Binding a plant bHLH ACT-like domain with a minibinder

The target was a plant bHLH transcription factor ACT-like domain-containing protein from Pentapetalae.

Target sequence: MDAFVYINKLKLQVEAIKREYQHLINHVQEVKVEKIGTGYLKVMITCKKGEEVLMSILEAFDKLNVNVMQARVSCTHFFRMEAIVDANIDATILSEAILNAIQSPT

Starting minibinder, 77 residues: SNNEVIIIVKINGREVRFEIPKEDLKLHLKSVIEYISRKLAKLKREGVKNPTLEIEMNGEPKTLDELIKIYEELEAQ

Structure prediction before any mutation:
């Protein structure tokens, strides 16, 4: 086997593995909402990066009359958000609304 | 921390604190500007004529126009 042909085969295999890895991380979606007492909820979100993700989450909060008190956000490898919110709704209802928002950004 | 930008937005007395890493500022600043715009529009729909707006970025007061200008400068890079 020609060494040039063998090296190019390895490069193609590496690129296929990189593409597969990118597909896997693009499907990461985790939402956790927990009550922290006194009418506050802690929200923790990890999902695929996107220009509209933060705004879509904030819009979902607004529609449910959820008041954001503080939010820490980042998008180095994934979109990540930790927020403390003032809300009178069930944590499950809020987590479902967030999941819908990050799956169908507006 | 020295690698974060803290943006505090107070609209009609309600305060929200955003903590944003400097490397992510361009992306999230757009959303903060849109958040402010949506909250002001909501207050207008509810009949509030002159809502108050106060913005601080790392402790320094900013107007909405200054925030938009900072975003536009980041976009140009």
């Amino acid at each position: 086997m020609d060494a040039f042909v063998y090296i190019n085969k390895l490069k193609l295999q590496v690129e296929a593995i990189k593409r597969e890895y990118q597909h896997l991380i693009n499907h990461v979606q985790e939402v956790k909402v927990e009550k922290i007492g006194t009418g506050y909820l802690k929200v923790m979100i990890t999902c695929k990066k996107g220009e509209e993700v933060l705004m879509s989450i904030l819009e979902a909060f607004d529609k449910l009359n959820v008041n954001v008190m503080q939010a820490r956000v980042s998008c180095t490898h994934f979109f990540r958000m930790e927020a403390i919110v003032d809300a009178n709704i069930d944590a499950t209802i809020l987590s479902e609304a967030i999941l819908n928002a990050i799956q169908s950004p507006t | 921390s020295n690698n974060e930008v803290i943006i505090i937005v107070k609209i009609n007395g309600r305060e929200v604190r955003f903590e944003i890493p400097k490397e992510d500022l361009k992306l999230h600043l757009k959303s903060v500007i849109e958040y402010i715009s949506r909250k002001l529009a909501k207050l207008k729909r509810e009949g509030v004529k002159n809502p108050t707006l106060e913005i601080e970025m790392n402790g320094e007061p900013k107007t909405l126009d200054e925030l938009i200008k900072i975003y536009e400068e980041l976009e140009a890079q």

Every structure and outcome here came from a computed prediction rather than a laboratory measurement.

1. E19Y+K39Q was predicted to make binding much stronger than in the starting design. On the binder's second strand, Y19 gave up a salt bridge to target R72 and lay against target Q70 and R72, keeping the backbone hydrogen bonds to A71 and V73. On the binder's first helix, Q39 replaced a salt bridge to target D62 with a hydrogen bond. An aromatic ring may cover the target's long side chains well, although neither mutation was tested alone. Both were carried forward.

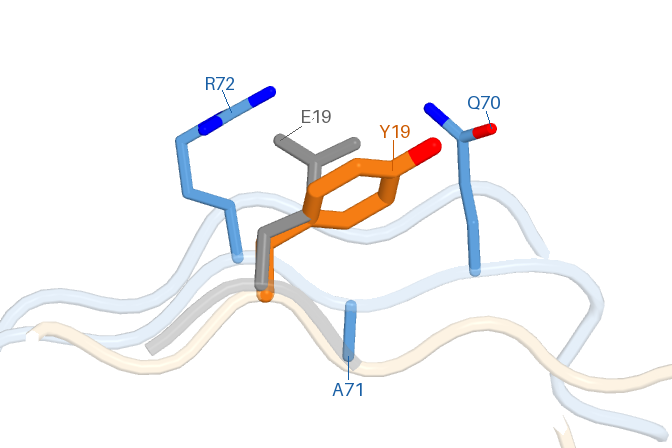
E19Y beside target Q70, A71 and R72, with the old side chain gray, the new one orange and target residues blue. In every panel, a dashed line is a polar contact in that particular model; the text counts only contacts that most of the models share.

2. Compared with the best design so far, E4Q+F18D was predicted to bind far worse. On the binder's first strand, E4 had formed a salt bridge with target R72, while on the second, F18 had rested against target L58 and A71. The mutant could not be placed reliably, so its contacts were unknown. Burying a carboxylate in a nonpolar patch and removing a charge pair could both have been costly.

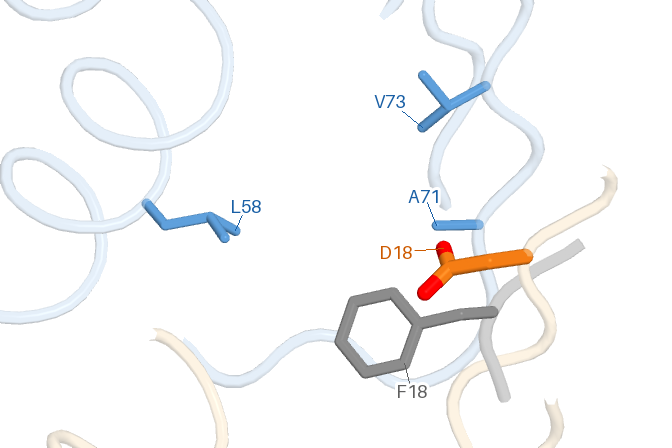
F18D with target L58, A71 and V73.

3. The predicted change in binding for R14M was a large decrease. Binder R14, on the second strand, had lain against target N67 and donated a hydrogen bond to the backbone of V68. Methionine preserved the N67 contact, but its side chain cannot donate such a bond, which may have mattered in this design.

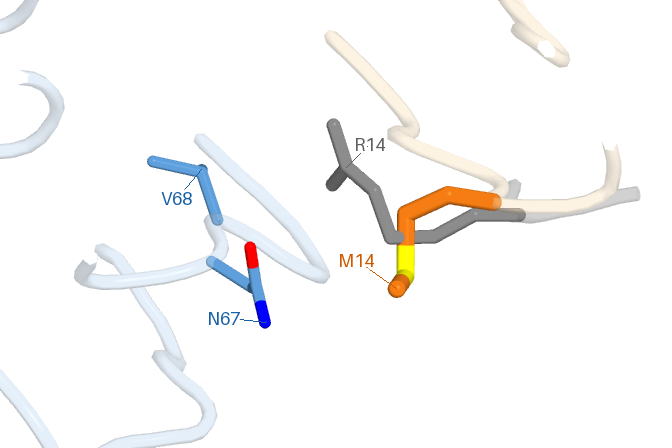
R14M with target N67 and V68.

4. The binder next received F18V, and the computed outcome was essentially no change. The smaller side chain touched target V73 instead of L58 and A71. Binder R17 lost its backbone pairing with target M69, while binder R14 and E15 gained hydrogen bonds to target N65 and N67, respectively. Gains and losses may have balanced, and F18 was retained.

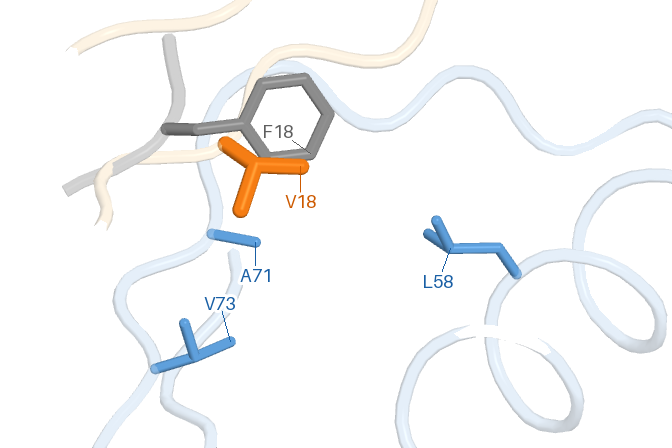
F18V with target L58, A71 and V73.

5. According to the prediction, R14D+F18L would make binding much weaker. Binder D14 lost the arginine's contacts and put a negative charge near target D62, while binder L18 reached target L58 but no longer A71. The hydrogen bond from binder Q39 to target D62 also disappeared. Charge repulsion was a plausible contributor, but its effect could not be separated from that of the leucine.

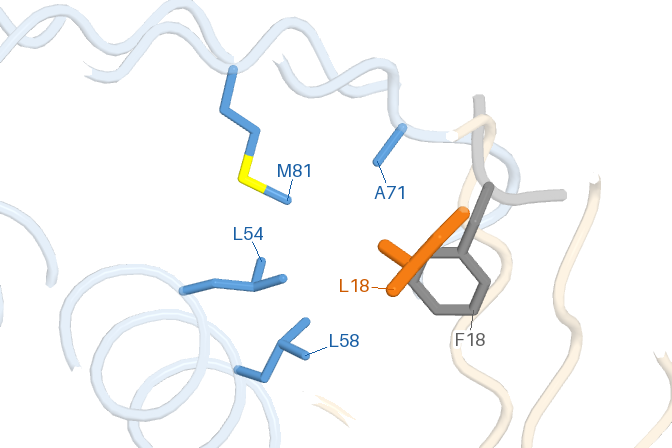
F18L with target L54, L58, A71 and M81.

6. Against the best design so far, F18S+Y35F came out far worse in the prediction. On the first helix, binder F35 still met target L58, as the tyrosine had. Binder S18, however, left target L58 and A71 and only grazed V73. The binder shifted, with its E15 taking over from R17 in backbone pairing with target M69. A small polar residue at position 18 may have been too weak an anchor to keep the strands aligned.

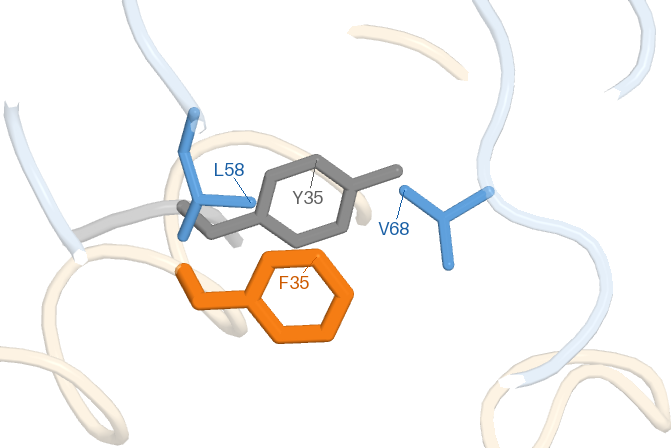
Y35F with target L58 and V68.

7. For R14V, the modelled effect on binding was a large decrease. Binder V14 lay against target M69, having lost the arginine's contacts with N67 and V68. The pose moved so that binder E15 and R17 paired with target A71 and V73, and the salt bridge from binder E4 to target R72 broke. One side-chain replacement thus appeared to change the register, meaning which residues faced each other across the paired strands.

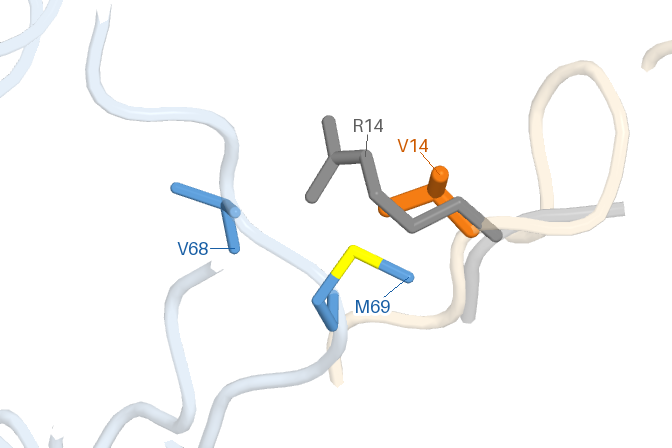
R14V with target V68 and M69, the old binder superimposed on the new pose.

8. The next mutant carried Y19W+S31L, and the predicted result was a steep decline. Binder Y19 had covered target Q70 and R72, and binder S31, on the first helix, had sat against target L54 and M55. No dependable pose emerged for the mutant. Both replacements added bulk, so crowding at either site was a possible cause.

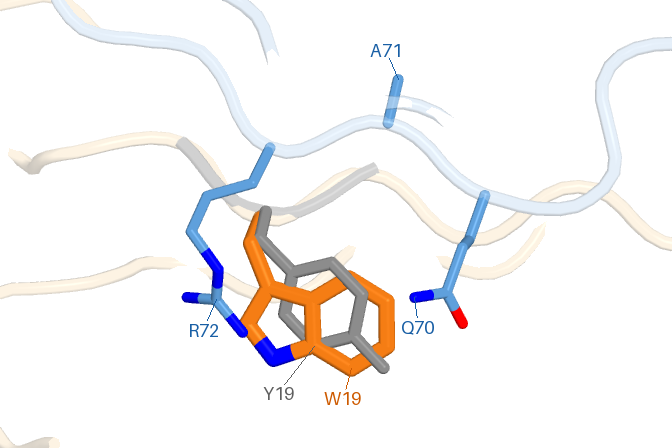
Y19W with target Q70, A71 and R72, the mutant superimposed on the earlier design's pose.

9. R14Q was predicted to make binding weaker. Glutamine can donate hydrogen bonds, but it is shorter than arginine, and it made no lasting contact with target N67, V68 or any other target residue. Binder E34 also lost touch with target M55. The setback was smaller than with methionine or valine, yet polarity alone apparently did not replace arginine here.

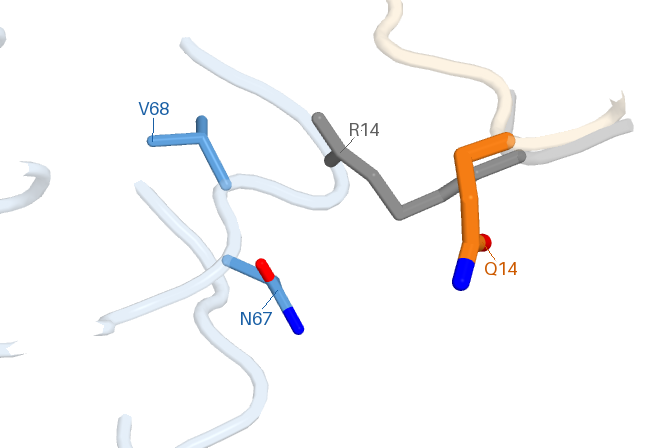
R14Q with target N67 and V68.

10. Relative to the best design so far, still mutant 1, N3G+S31A was predicted to bind better. Binder position 3, in a loop, had no stable target contact before or after. Binder A31 touched target L54 and M55 as serine had, and dropping the hydroxyl may have suited that nonpolar surface. Nearby, binder K30 traded a salt bridge with target E52 for contact with M55. Neither mutation was isolated, and both were carried forward.

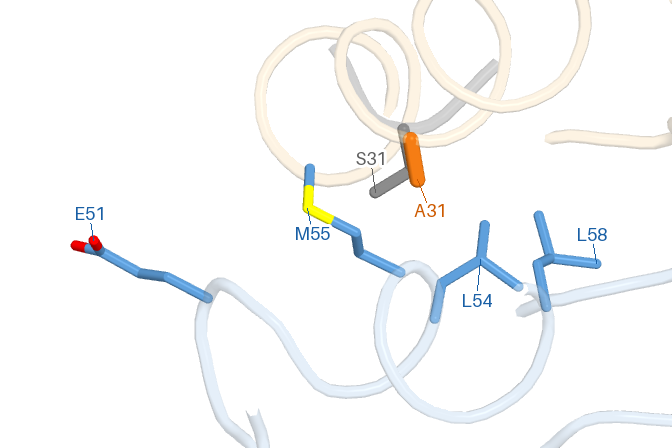
S31A with target E51, L54, M55 and L58.

11. The computed change in binding for E15P+Y19E was a large decrease. Binder position 15, on the second strand, only brushed target V68 and M69 with either residue. Binder E19 regained its salt bridge to target R72 and kept its backbone bonds, while binder P21 lost contact with target V73. These contacts hardly explained so large a drop; the missing ring or proline's poor fit in a strand might have contributed.

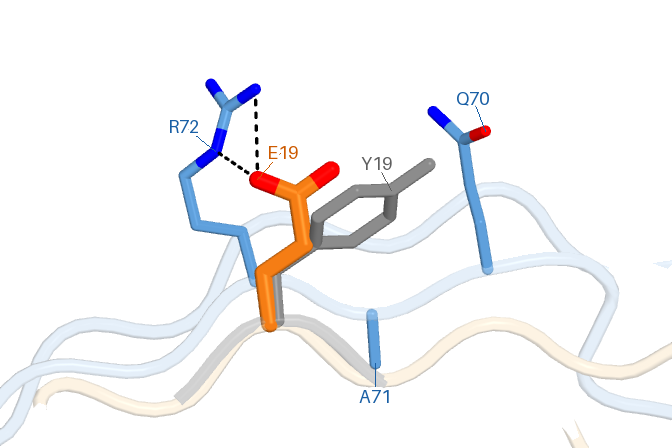
Y19E with target Q70, A71 and R72.

12. With I6V+Y19E introduced, the predicted outcome was a sharp decline. Binder position 6, on the first strand, had no persistent target contact in either form. Binder E19 formed a salt bridge with target R72 but lost the tyrosine's packing there and its backbone bond to A71. Binder I20 also came away from target V73, suggesting a looser fit between the strands.

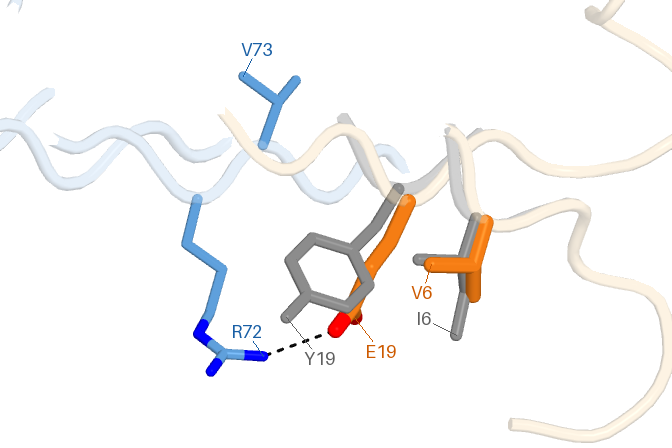
Y19E and I6V with target R72 and V73, the old binder superimposed on the new pose.

13. On this prediction, Y19E+S37K would make binding much weaker. Neither serine nor lysine at binder position 37, on the first helix, engaged the target steadily. Binder E19 again paired its charge with target R72 while losing the backbone bond to A71, and binder R17 lost contact with target Q70. The salt bridge seemed a poor exchange for the ring.

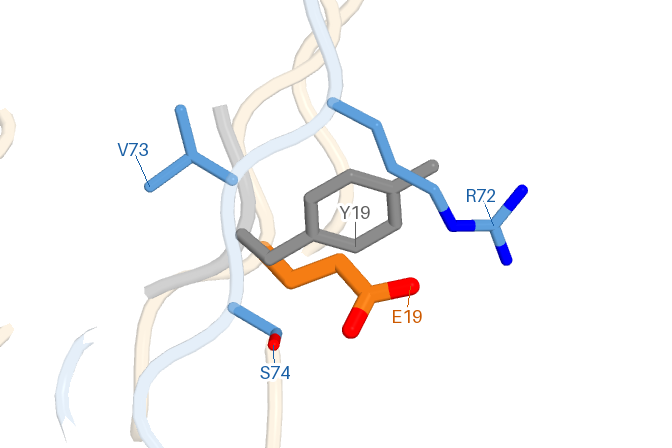
Y19E with target R72, V73 and S74, the old binder superimposed on the new pose.

14. Set against the best design so far, Y19E+H28F was computed to be far worse. On the first helix, binder F28 kept the histidine's contacts with target L54, V73 and F79 and added S74 and C75, but binder K30 and A31 lost target M55. Binder E19 kept its backbone bonds and made a salt bridge to target R72. Y19E had now fared badly with four different partners, making it the likely common cause, although it was not tested alone.

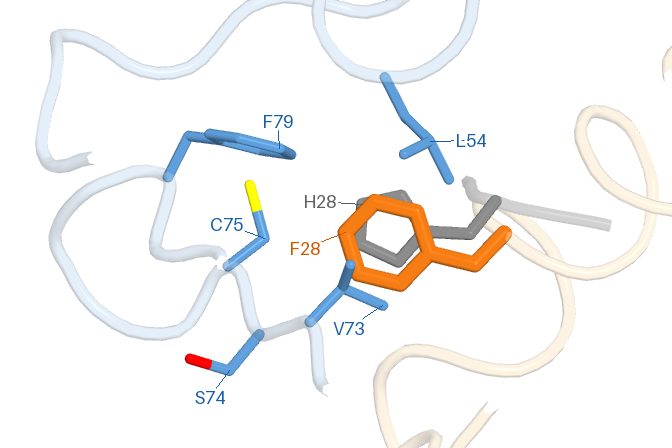
H28F with target L54, V73, S74, C75 and F79.

15. For V9A, the predicted change in binding was an increase. Binder position 9, on the first strand, made no sustained target contact with either side chain. Elsewhere, binder Y35 gained a hydrogen bond to the backbone of target V68, and binder P21 lost contact with target V73. The benefit was presumably indirect, perhaps because a smaller residue let the helix settle differently. V9A was carried forward.

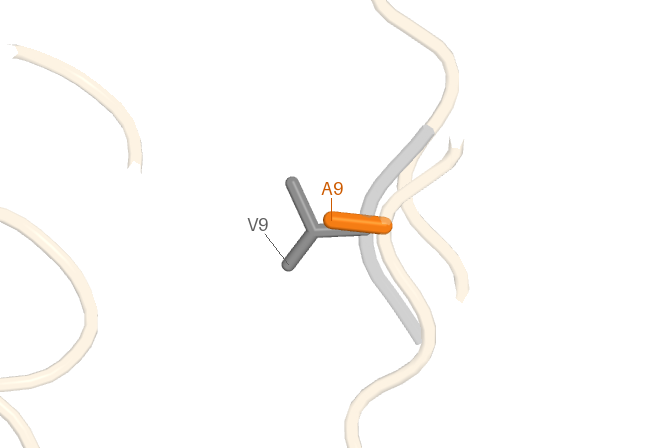
V9A, with no target residue near enough to be drawn.

16. The binder was then given Y35L+K42R, and the modelled outcome was a decline. Binder L35 still touched target L58 but lost both the packing and the hydrogen bond with V68. Further along the helix, binder R42 exchanged the lysine's hydrogen bond to target N65 for a salt bridge and a backbone hydrogen bond to D62, while binder Q39 lost its own bond to D62. The new polar contacts may not have repaid the loss of tyrosine's reach.

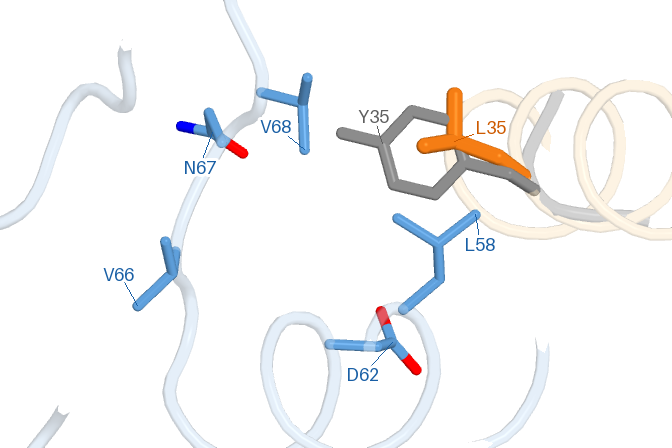
Y35L with target L58, D62, V66, N67 and V68.

17. R14E+H28Q was predicted to leave binding about the same. Binder E14 gave up the contacts with target N67 and V68, and binder Q28 kept target L54 but lost V73 and F79. The contacts did not explain this tolerance, given the earlier results at position 14. Possibly H28Q compensated, or the bond from binder Y35 to target V68 had made arginine less important. Neither mutation was kept.

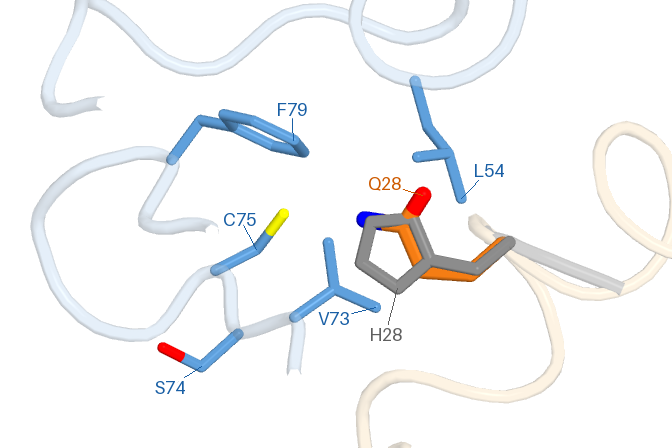
H28Q with target L54, V73, S74, C75 and F79.

18. Compared with the best design so far, E4T+A31L was predicted to bind far worse. Binder T4 scarcely reached target R72, where glutamate had made a salt bridge. Binder L31 still met target L54 and M55, but binder R14 lost its bond to target V68, and binder F18 and I20 lost target L58 and V73, respectively. Leucine may have wedged the surfaces apart, though the missing charge pair could also have contributed.

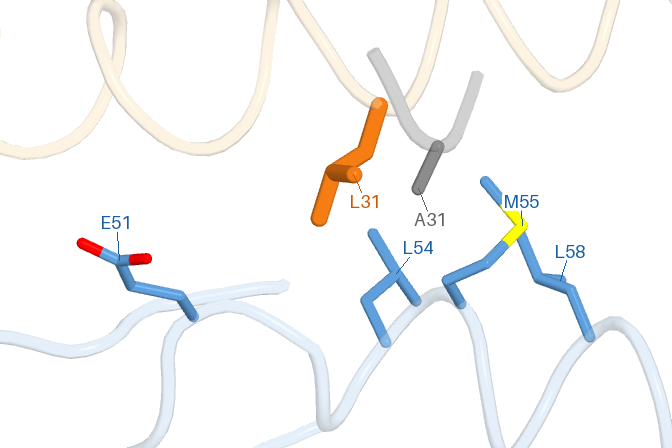
A31L with target E51, L54, M55 and L58.

The best design overall was mutant 15, which carried N3G+V9A+E19Y+S31A+K39Q. It was predicted to bind far better than the starting design, and its interface was modelled with confidence.

Final sequence: SNGEVIIIAKINGREVRFYIPKEDLKLHLKAVIEYISRQLAKLKREGVKNPTLEIEMNGEPKTLDELIKIYEELEAQ

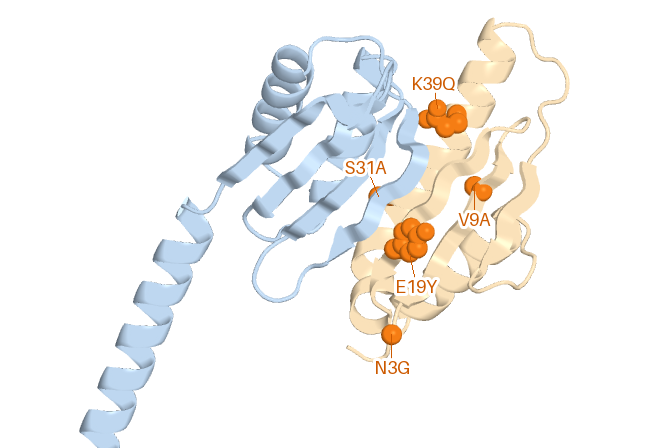
The whole final complex, with the target pale blue, the binder pale orange and side chains that differ from the start as orange spheres.

The predictions favored a binder whose second strand paired with the target's strand, through backbone bonds from binder R17 and Y19 to target M69, A71 and V73. They favored tyrosine at binder position 19 against target R72, with binder E4 supplying the opposite charge. Binder position 18 suited nonpolar phenylalanine or valine. Arginine was the safest choice at binder position 14, reaching the backbone of target V68, although glutamate was tolerated alongside H28Q in a later design.

On the binder's first helix, the preferred arrangement put a small alanine at position 31 against target L54 and M55, a tyrosine at 35 spanning target L58 and V68, and a polar glutamine at 39 beside target D62. Binder H28 covered target L54, V73 and F79, and alanine at binder position 9 helped without a direct contact. The predictions disfavored methionine, valine and glutamine at binder position 14. On the less certain evidence of paired mutations, they also argued against aspartate at 14, aspartate, serine or leucine at 18, glutamate or tryptophan at 19, leucine at 31 or 35, and removing the charge at 4.